Scientist: The target is a pectinesterase inhibitor domain-containing protein from Crotalaria pallida.

Target sequence: MSSSLNLVSGDDLLIQAECRLTLFPSLCIECIKSDPSYRQADKKGIATIIVKCLINHASTLQSGTSQIASSVLSPTMKVVFQTCATGYGFANQVLNDATRALTNFDAAGALTYVGQARASNTNCQTTSAVYIGVIPKVIPSEQILYEQLSNVATSIITAGIRAH

Starting nanobody, numbered sequentially along the chain: QVQLQESGGGLVEAGGSLRLSCLGSGLASTLIETGWFRQAPGKEREFVASIFRDTGATNYADSVKGRFTISRDNAKNTVYLQMSSLKPEDTAVYYCAGKRFLEPPVWGQGTQVTVSS

Backbone model:
């Protein structure tokens, strides 16, 4: 009854409060609202949802870069994109470790895993930069979203440390 | 279907030049990358050079950089390999290969290049 007297639900207020302090508030909100469990999420739950969005983007990038490696003749280009795909597979693994760290109230551990997963994307962006003109545009676009969400995840998890 | 037909192979003395051609037919305009591989007797097939149809971006094996030049004429669906400063170790059967997205390469029948010392 008390929460029904507001025009904005309590879960919407929490999401806006957490996301407005990040560098990418709209992306933060879009990610959180893509998971129906956001309605029941506290701060830890919100951080977990953000990390799950990263897992989905890592899987998309792993698949996309693996497909590029299978679609080219040049061995150098094959190695670059197979290395990217391996890196996003590693990112997927450590991002799952980040969700477990969050479940165990280990925010410092979660930040470490998010940082490792972010480095996989940065490494691929660097080694694949020379191929931007010949690969599908969805790959650079996904890499930008991944970097922005990594920033969001770091901000939200860091804010949780300070609140304790 | 895509079909590839090589031409221009032959016998040449060391230091000489040859120009290989790869003519694409059928759905050859759907290729995103076309290139050359070679296989010497007793060795595995190795990459030589490739070119992207739309951008003209090129790739070269280290062993041929500075001596070989790949080019294309999209209107003719033809890719060329200009080979210069040829060495006996360039002796091989040269295969044209074409790639469509996520499909196995299409191969030509090969053309022999023999470089005498």
């Amino acid at each position: 009854m008390s929460s029904s007297l507001n025009l904005v639900s309590g879960d919407d207020l929490l999401i806006q409060a957490e996301c407005r302090l990040t560098l990418f508030p709209s992306l933060c909100i879009e990610c959180i609202k893509s998971d129906p469990s956001y309605r029941q999420a506290d701060k830890k739950g919100i951080a977990t949802i953000i990390v799950k969005c990263l897992i989905n983007h890592a899987s998309t990038l792993q698949s996309g870069t693996s497909q590029i490696a299978s679609s080219v003749l040049s061995p150098t280009m094959k190695v670059v994109f197979q290395t990217c795909a391996t890196g996003y597979g590693f990112a997927n693994q450590v991002l799952n470790d980040a969700t477990r760290a969050l479940t165990n109230f280990d925010a410092a551990g979660a930040l470490t895993y998010v940082g490792q997963a972010r480095a996989s994307n940065t490494n691929c962006q660097t080694t694949s930069a020379v191929y931007i003109g010949v690969i599908p545009k969805v790959i650079p676009s996904e890499q930008i979203l991944y970097e922005q969400l990594s920033n969001v995840a770091t901000s939200i998890i860091t804010a949780g440390i300070r609140a304790h | 279907q895509v079909q590839l037909q090589e031409s221009g192979g032959g016998l040449v003395e060391a230091g000489g030049s040859l120009r290989l051609s790869c003519l694409g037919s059928g759905l050859a305009s759907t290729l995103i990358e076309t290139g050359w591989f070679r296989q010497a007797p007793g060795k595995e097939r190795e990459f030589v050079a490739s070119i992207f149809r739309d951008t003209g971006a090129t790739n070269y094996a280290d062993s041929v950089k500075g001596r070989f030049t790949i080019s294309r004429d999209n209107a003719k669906n033809t890719v060329y390999l200009q080979m210069s400063s040829l060495k006996p170790e360039d002796t091989a059967v040269y295969y044209c290969a074409g790639k469509r997205f996520l499909e196995p390469p299409v191969w030509g029948q090969g053309t022999q290049v023999t470089v005498s010392s």

Colleague: All structures and binding effects here are computed predictions, and none is an experimental measurement.

Scientist: What happens with Glu33Leu, in the binder's CDR1?

Colleague: It is a large predicted loss, so the starting design remains the reference, the best so far. Glu33 rests against the target's Val72 and Leu73 and hydrogen-bonds to the Leu73 backbone. With leucine, no reliable binding pose emerges. Leucine offers a greasy surface but no side-chain hydrogen bond, which suggests this target loop needs a polar partner.

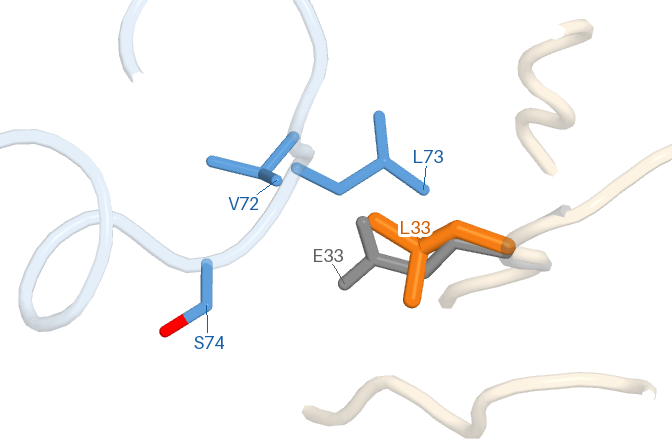
Glu33Leu is overlaid on the earlier pose beside target Val72, Leu73 and Ser74, with the old side chain gray, the new one orange and the target's residues blue. The close-ups each come from a single predicted structure, whose polar contacts are dashed; the text goes by what most predictions agree on, which may be fewer bonds.

Scientist: What about Ser50Phe, in CDR2?

Colleague: That candidate ranks far lower and is dropped. Ser50 only grazes the target's Ser74, and the phenylalanine version has no dependable pose. A residue with little contact may still sit in a tight space, and the ring probably doesn't fit.

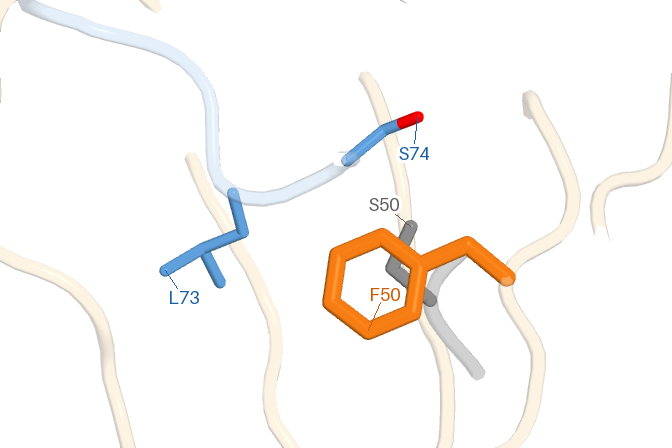
Ser50Phe is shown with target Leu73 and Ser74.

Scientist: And Asn59Asp, also in CDR2?

Colleague: The swap is expected to enhance affinity, and it joins the reference. Asn59 simply lies against the target's Ser74. Aspartate keeps that contact and hydrogen-bonds to Ser74 and to both the side chain and backbone of Thr76, though the binder's Phe47 loses touch with target Leu73. A carboxylate accepts hydrogen bonds well, which plausibly suits these hydroxyl-bearing residues at the start of a helix.

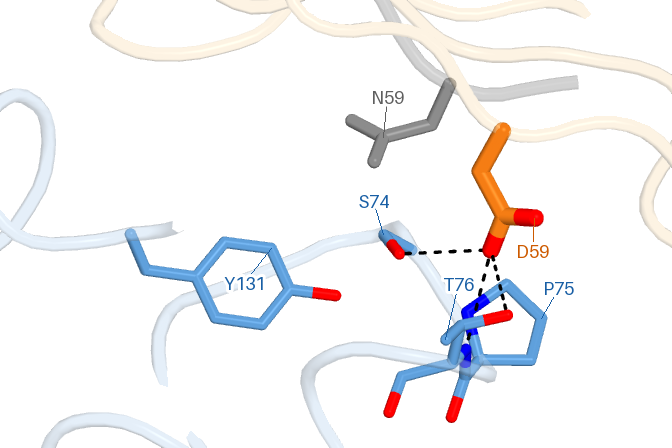
Asn59Asp is shown with target Ser74, Pro75, Thr76 and Tyr131.

Scientist: How does Ala57Leu do in the same loop?

Colleague: It brings a predicted gain and is carried forward with Asp59. In the reference, Ala57 has no consistent contact with the target, whereas leucine reaches Tyr131 on a target helix. The longer nonpolar side chain likely bridges a gap and covers part of the aromatic ring.

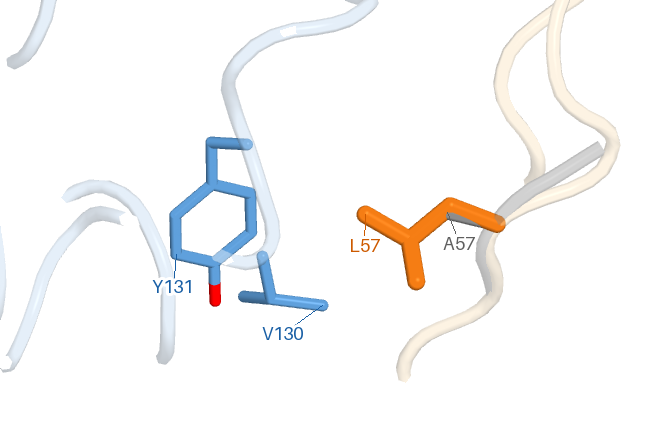
Ala57Leu is shown with target Val130 and Tyr131.

Scientist: What does Glu33Leu do with Asp59 and Leu57 in place?

Colleague: It again ranks far lower, so Glu33 stays. The glutamate now hydrogen-bonds to the backbone of both Leu73 and Ser74 on the target while lying against Val72 and Leu73. Leucine once more leaves the complex without a trustworthy pose, so the improvements in CDR2 apparently cannot compensate.

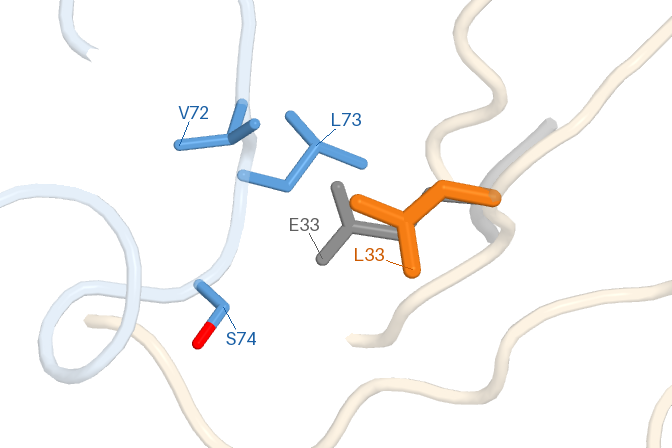
Glu33Leu is shown with target Val72, Leu73 and Ser74.

Scientist: Moving to CDR3, what about Lys99Ser?

Colleague: Predicted affinity is about the same, and the reference keeps lysine. Lys99 lies along the target's Ser71 and Leu73, while the shorter serine touches only Leu73. The binder's Phe47 regains contact with Leu73 as its Pro105 loses it. Lysine's length and charge seem dispensable here.

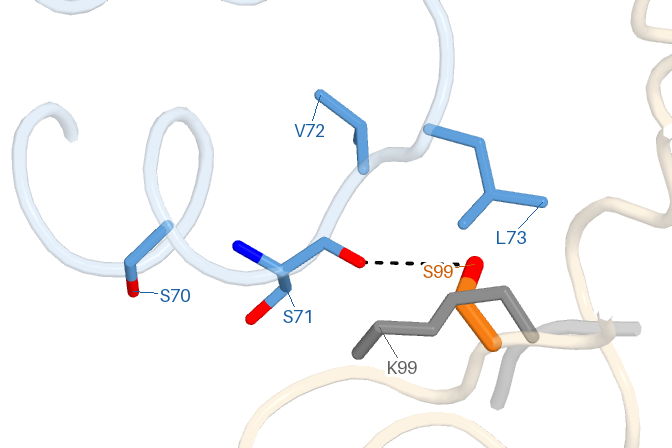
Lys99Ser is shown with target Ser70, Ser71, Val72 and Leu73.

Scientist: And Gly35Lys, in CDR1?

Colleague: A large predicted loss rules that candidate out. Gly35 just brushes the target's Leu73, and with lysine no convincing pose is found. Having no side chain, glycine probably leaves room for Leu73, which a long, charged residue would crowd.

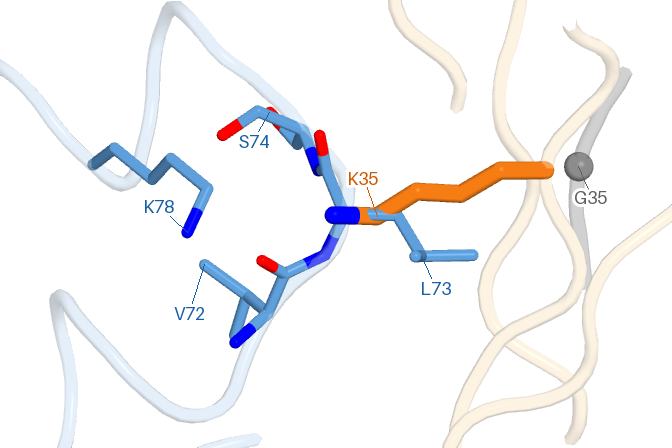
Gly35Lys is overlaid on the earlier pose beside target Val72, Leu73, Ser74 and Lys78.

Scientist: What comes of Phe101Arg, in CDR3?

Colleague: It ranks about level with the reference and isn't adopted. Phe101 sits against the target's Ile68, Ser71 and Pro136. Arginine retains only Pro136, and the backbone hydrogen bond from binder Leu102 to target Ser71 disappears. The contacts don't explain why those losses cost so little.

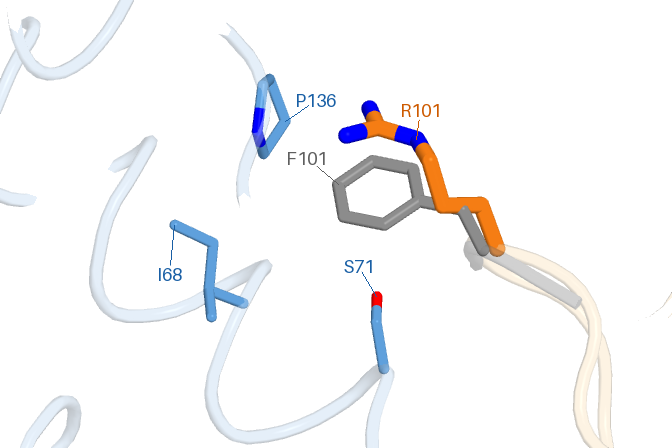
Phe101Arg is shown with target Ile68, Ser71 and Pro136.

Scientist: Suppose Ile32Arg in CDR1 comes together with Phe101Trp?

Colleague: The pair is expected to enhance affinity, and both swaps enter the reference. Ile32 hardly reaches the target's Ser71, whereas arginine, a long hydrogen-bond donor, bonds to the backbone of Val134 in another target loop. Tryptophan keeps phenylalanine's contacts with Ile68, Ser71 and Pro136, and its larger ring extends to Gln67. Either could help, but because they arrive together, neither can take the credit alone.

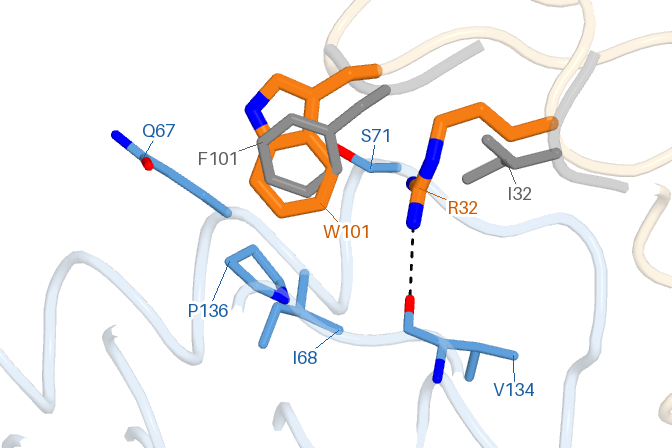
Ile32Arg and Phe101Trp are shown with target Gln67, Ile68, Ser71, Val134 and Pro136.

Scientist: Back in CDR2, how does Asp59Thr compare?

Colleague: There is no clear predicted change, so Asp59 stays. Threonine still touches and hydrogen-bonds to the target's Ser74 but gives up aspartate's bonds to Thr76. Elsewhere, binder Phe47 picks up target Leu73, and binder Phe52 loses target Val72. The negative charge and the Thr76 bonds therefore look optional. What aspartate and threonine share, and asparagine lacked here, is the hydrogen bond to Ser74.

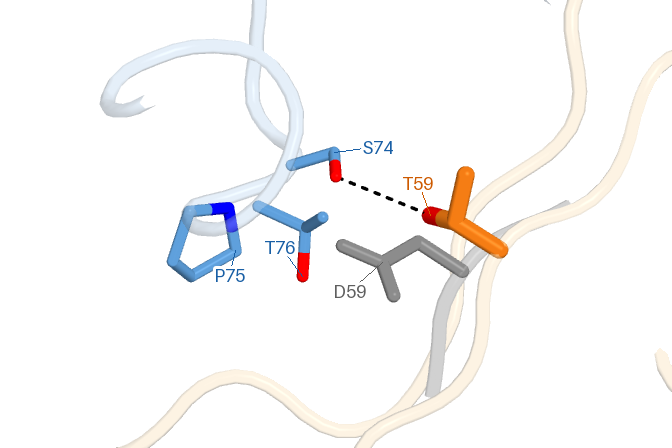
Asp59Thr is shown with target Ser74, Pro75 and Thr76.

Scientist: What about Leu102Gln, in CDR3?

Colleague: The ranking is essentially unchanged, and leucine is retained. Leu102 leans on the target's Gln67, while glutamine hydrogen-bonds to it. Both keep the binder's backbone bond to target Ser71. However, binder Lys99 loses the hydrogen bond to the Ser70 backbone and the Val72 contact that it has in this reference, and Trp101 loses Gln67. The new bond may merely offset those losses.

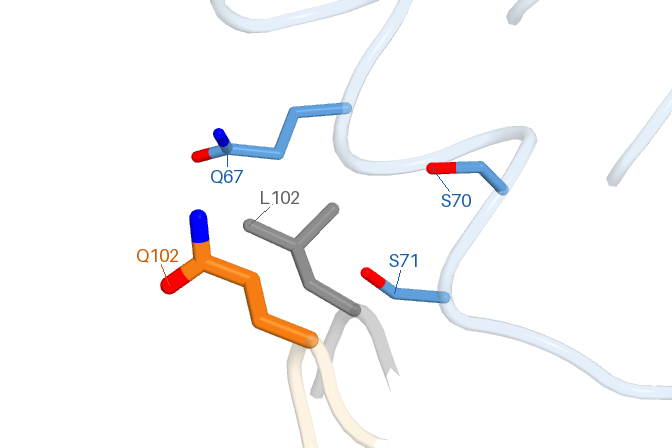
Leu102Gln is shown with target Gln67, Ser70 and Ser71.

Scientist: And Arg32Asn combined with Phe52Ile, in CDR1 and CDR2?

Colleague: Together they are expected to reduce affinity, so neither is kept. Arg32's bond to the target's Val134 backbone goes, and the shorter asparagine finds no lasting contact. Phe52 spans the target's Val72, Met77 and Val134, but isoleucine reaches only Val134. In CDR3, Trp101 trades target Gln67 for Val72, and Lys99 lets go of Ser70 and Val72. Lost reach and thinner hydrophobic cover are both plausible causes, and this candidate cannot separate them.

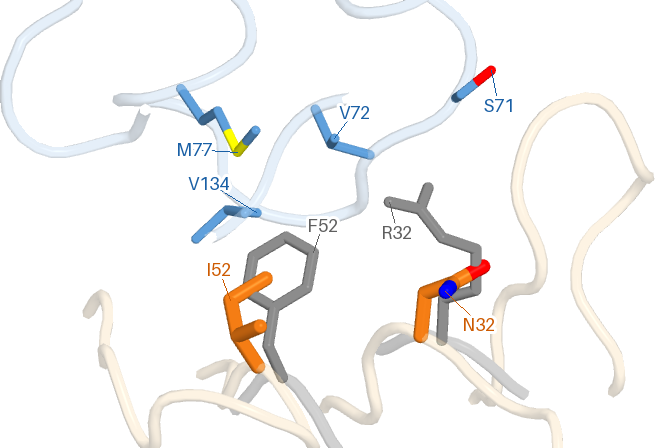
Arg32Asn and Phe52Ile are shown with target Ser71, Val72, Met77 and Val134.

Scientist: How does Ser50Pro fare?

Colleague: It ranks lower and is set aside. Ser50 skims the target's Leu73 and Ser74, and proline skims only Ser74. The larger changes are nearby: binder Phe52 loses target Val72, and Asp59 no longer nestles against Ser74 or bonds to the Thr76 backbone. Proline's rigid ring may distort the strand supporting them. Taken with the phenylalanine result, this suggests the position needs a small residue that leaves the backbone undisturbed.

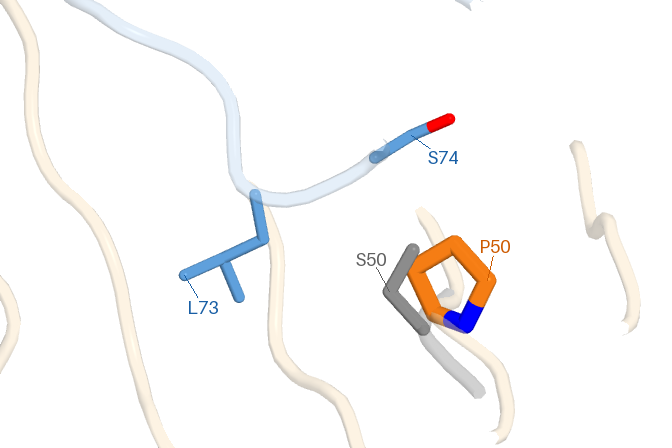
Ser50Pro is shown with target Leu73 and Ser74.

Scientist: What does Trp101Tyr do?

Colleague: Expected affinity holds about steady, and the reference keeps tryptophan. Tyrosine covers the target's Ile68, Ser71 and Pro136 but misses Gln67, and binder Lys99 slips off target Val72. Tryptophan's extra reach thus seems to matter little. Since arginine also matched phenylalanine earlier, this position appears to accept quite different large side chains.

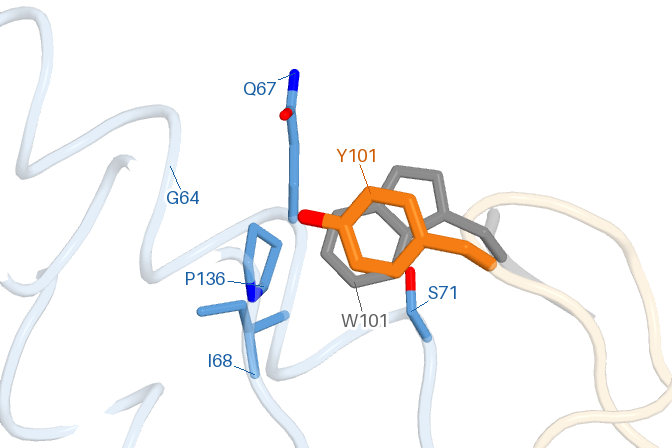
Trp101Tyr is shown with target Gln67, Ile68, Ser71 and Pro136.

Scientist: And Gly35Tyr?

Colleague: That is a predicted loss, so glycine remains. Where Gly35 scarcely meets the target's Leu73, tyrosine presses against it and hydrogen-bonds to its backbone. But binder Glu33 loses its own bond to that backbone, along with its packing against Val72 and Leu73. Tyrosine seems to gain its contacts by displacing more valuable ones. As with lysine, added bulk here looks costly.

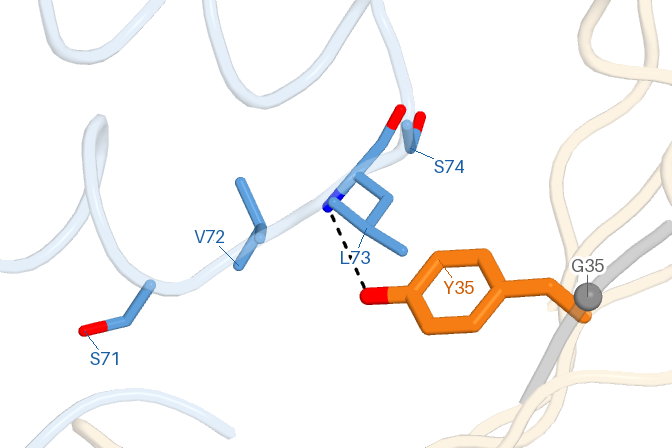
Gly35Tyr is shown with target Ser71, Val72, Leu73 and Ser74.

Scientist: What about Glu33Arg?

Colleague: It is expected to reduce affinity sharply, and the reference stands. Glutamate's contacts with target Val72 and Leu73, and its bonds to the Leu73 and Ser74 backbone, give way to a complex with no credible pose. Arginine is polar, but it is bulkier, positive and a hydrogen-bond donor. Since leucine also fares badly, the target loop probably needs an acceptor for its backbone NH groups.

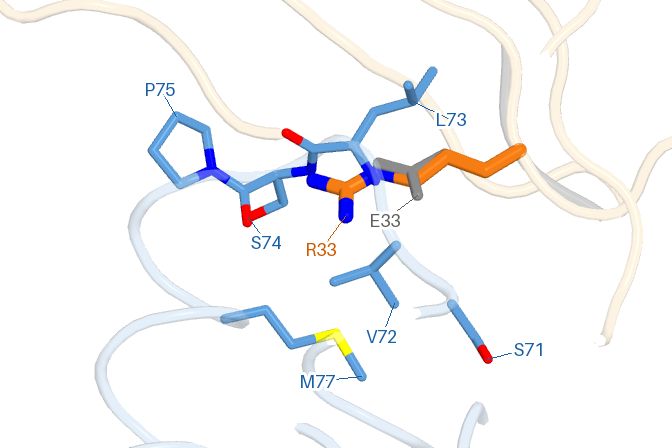
Glu33Arg is overlaid on the earlier pose beside target Val72, Leu73, Ser74 and nearby residues.

Scientist: Which design comes out best overall?

Colleague: The one carrying Ile32Arg, Ala57Leu, Asn59Asp and Phe101Trp. It ranks far higher than the start, and its interface is predicted with confidence.

Final sequence: QVQLQESGGGLVEAGGSLRLSCLGSGLASTLRETGWFRQAPGKEREFVASIFRDTGLTDYADSVKGRFTISRDNAKNTVYLQMSSLKPEDTAVYYCAGKRWLEPPVWGQGTQVTVSS

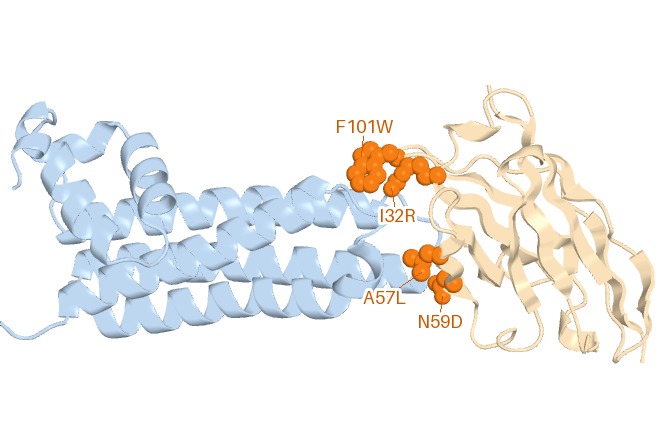
The whole final complex is shown with the target pale blue, the binder pale orange and the side chains that differ from the start as orange spheres.

Scientist: So what does this target want from a binder?

Colleague: The predictions favor a close fit around its loop from Ser71 to Ser74. The binder's Glu33 appears central, hydrogen-bonding to the loop's backbone, while Phe37, Ala97, Lys99 and Pro105 surround the target's Leu73. Binder position 59 does best with a short polar side chain that bonds to Ser74, either aspartate or threonine.

Around that core, the favored design has a leucine at 57 reaching target Tyr131, an aromatic ring at 52 across Val72, Met77 and Val134, and an arginine at 32 reaching the Val134 backbone, although the effects at 32 and 52 are never isolated. Positions 99, 101 and 102 in CDR3 look more forgiving.

The predictions argue against replacing Glu33 with a greasy or positive residue, adding bulk at Gly35, or putting a large ring or proline at Ser50. Those small residues make little contact themselves, but they seem to let the target's loop and its binding partners fit together.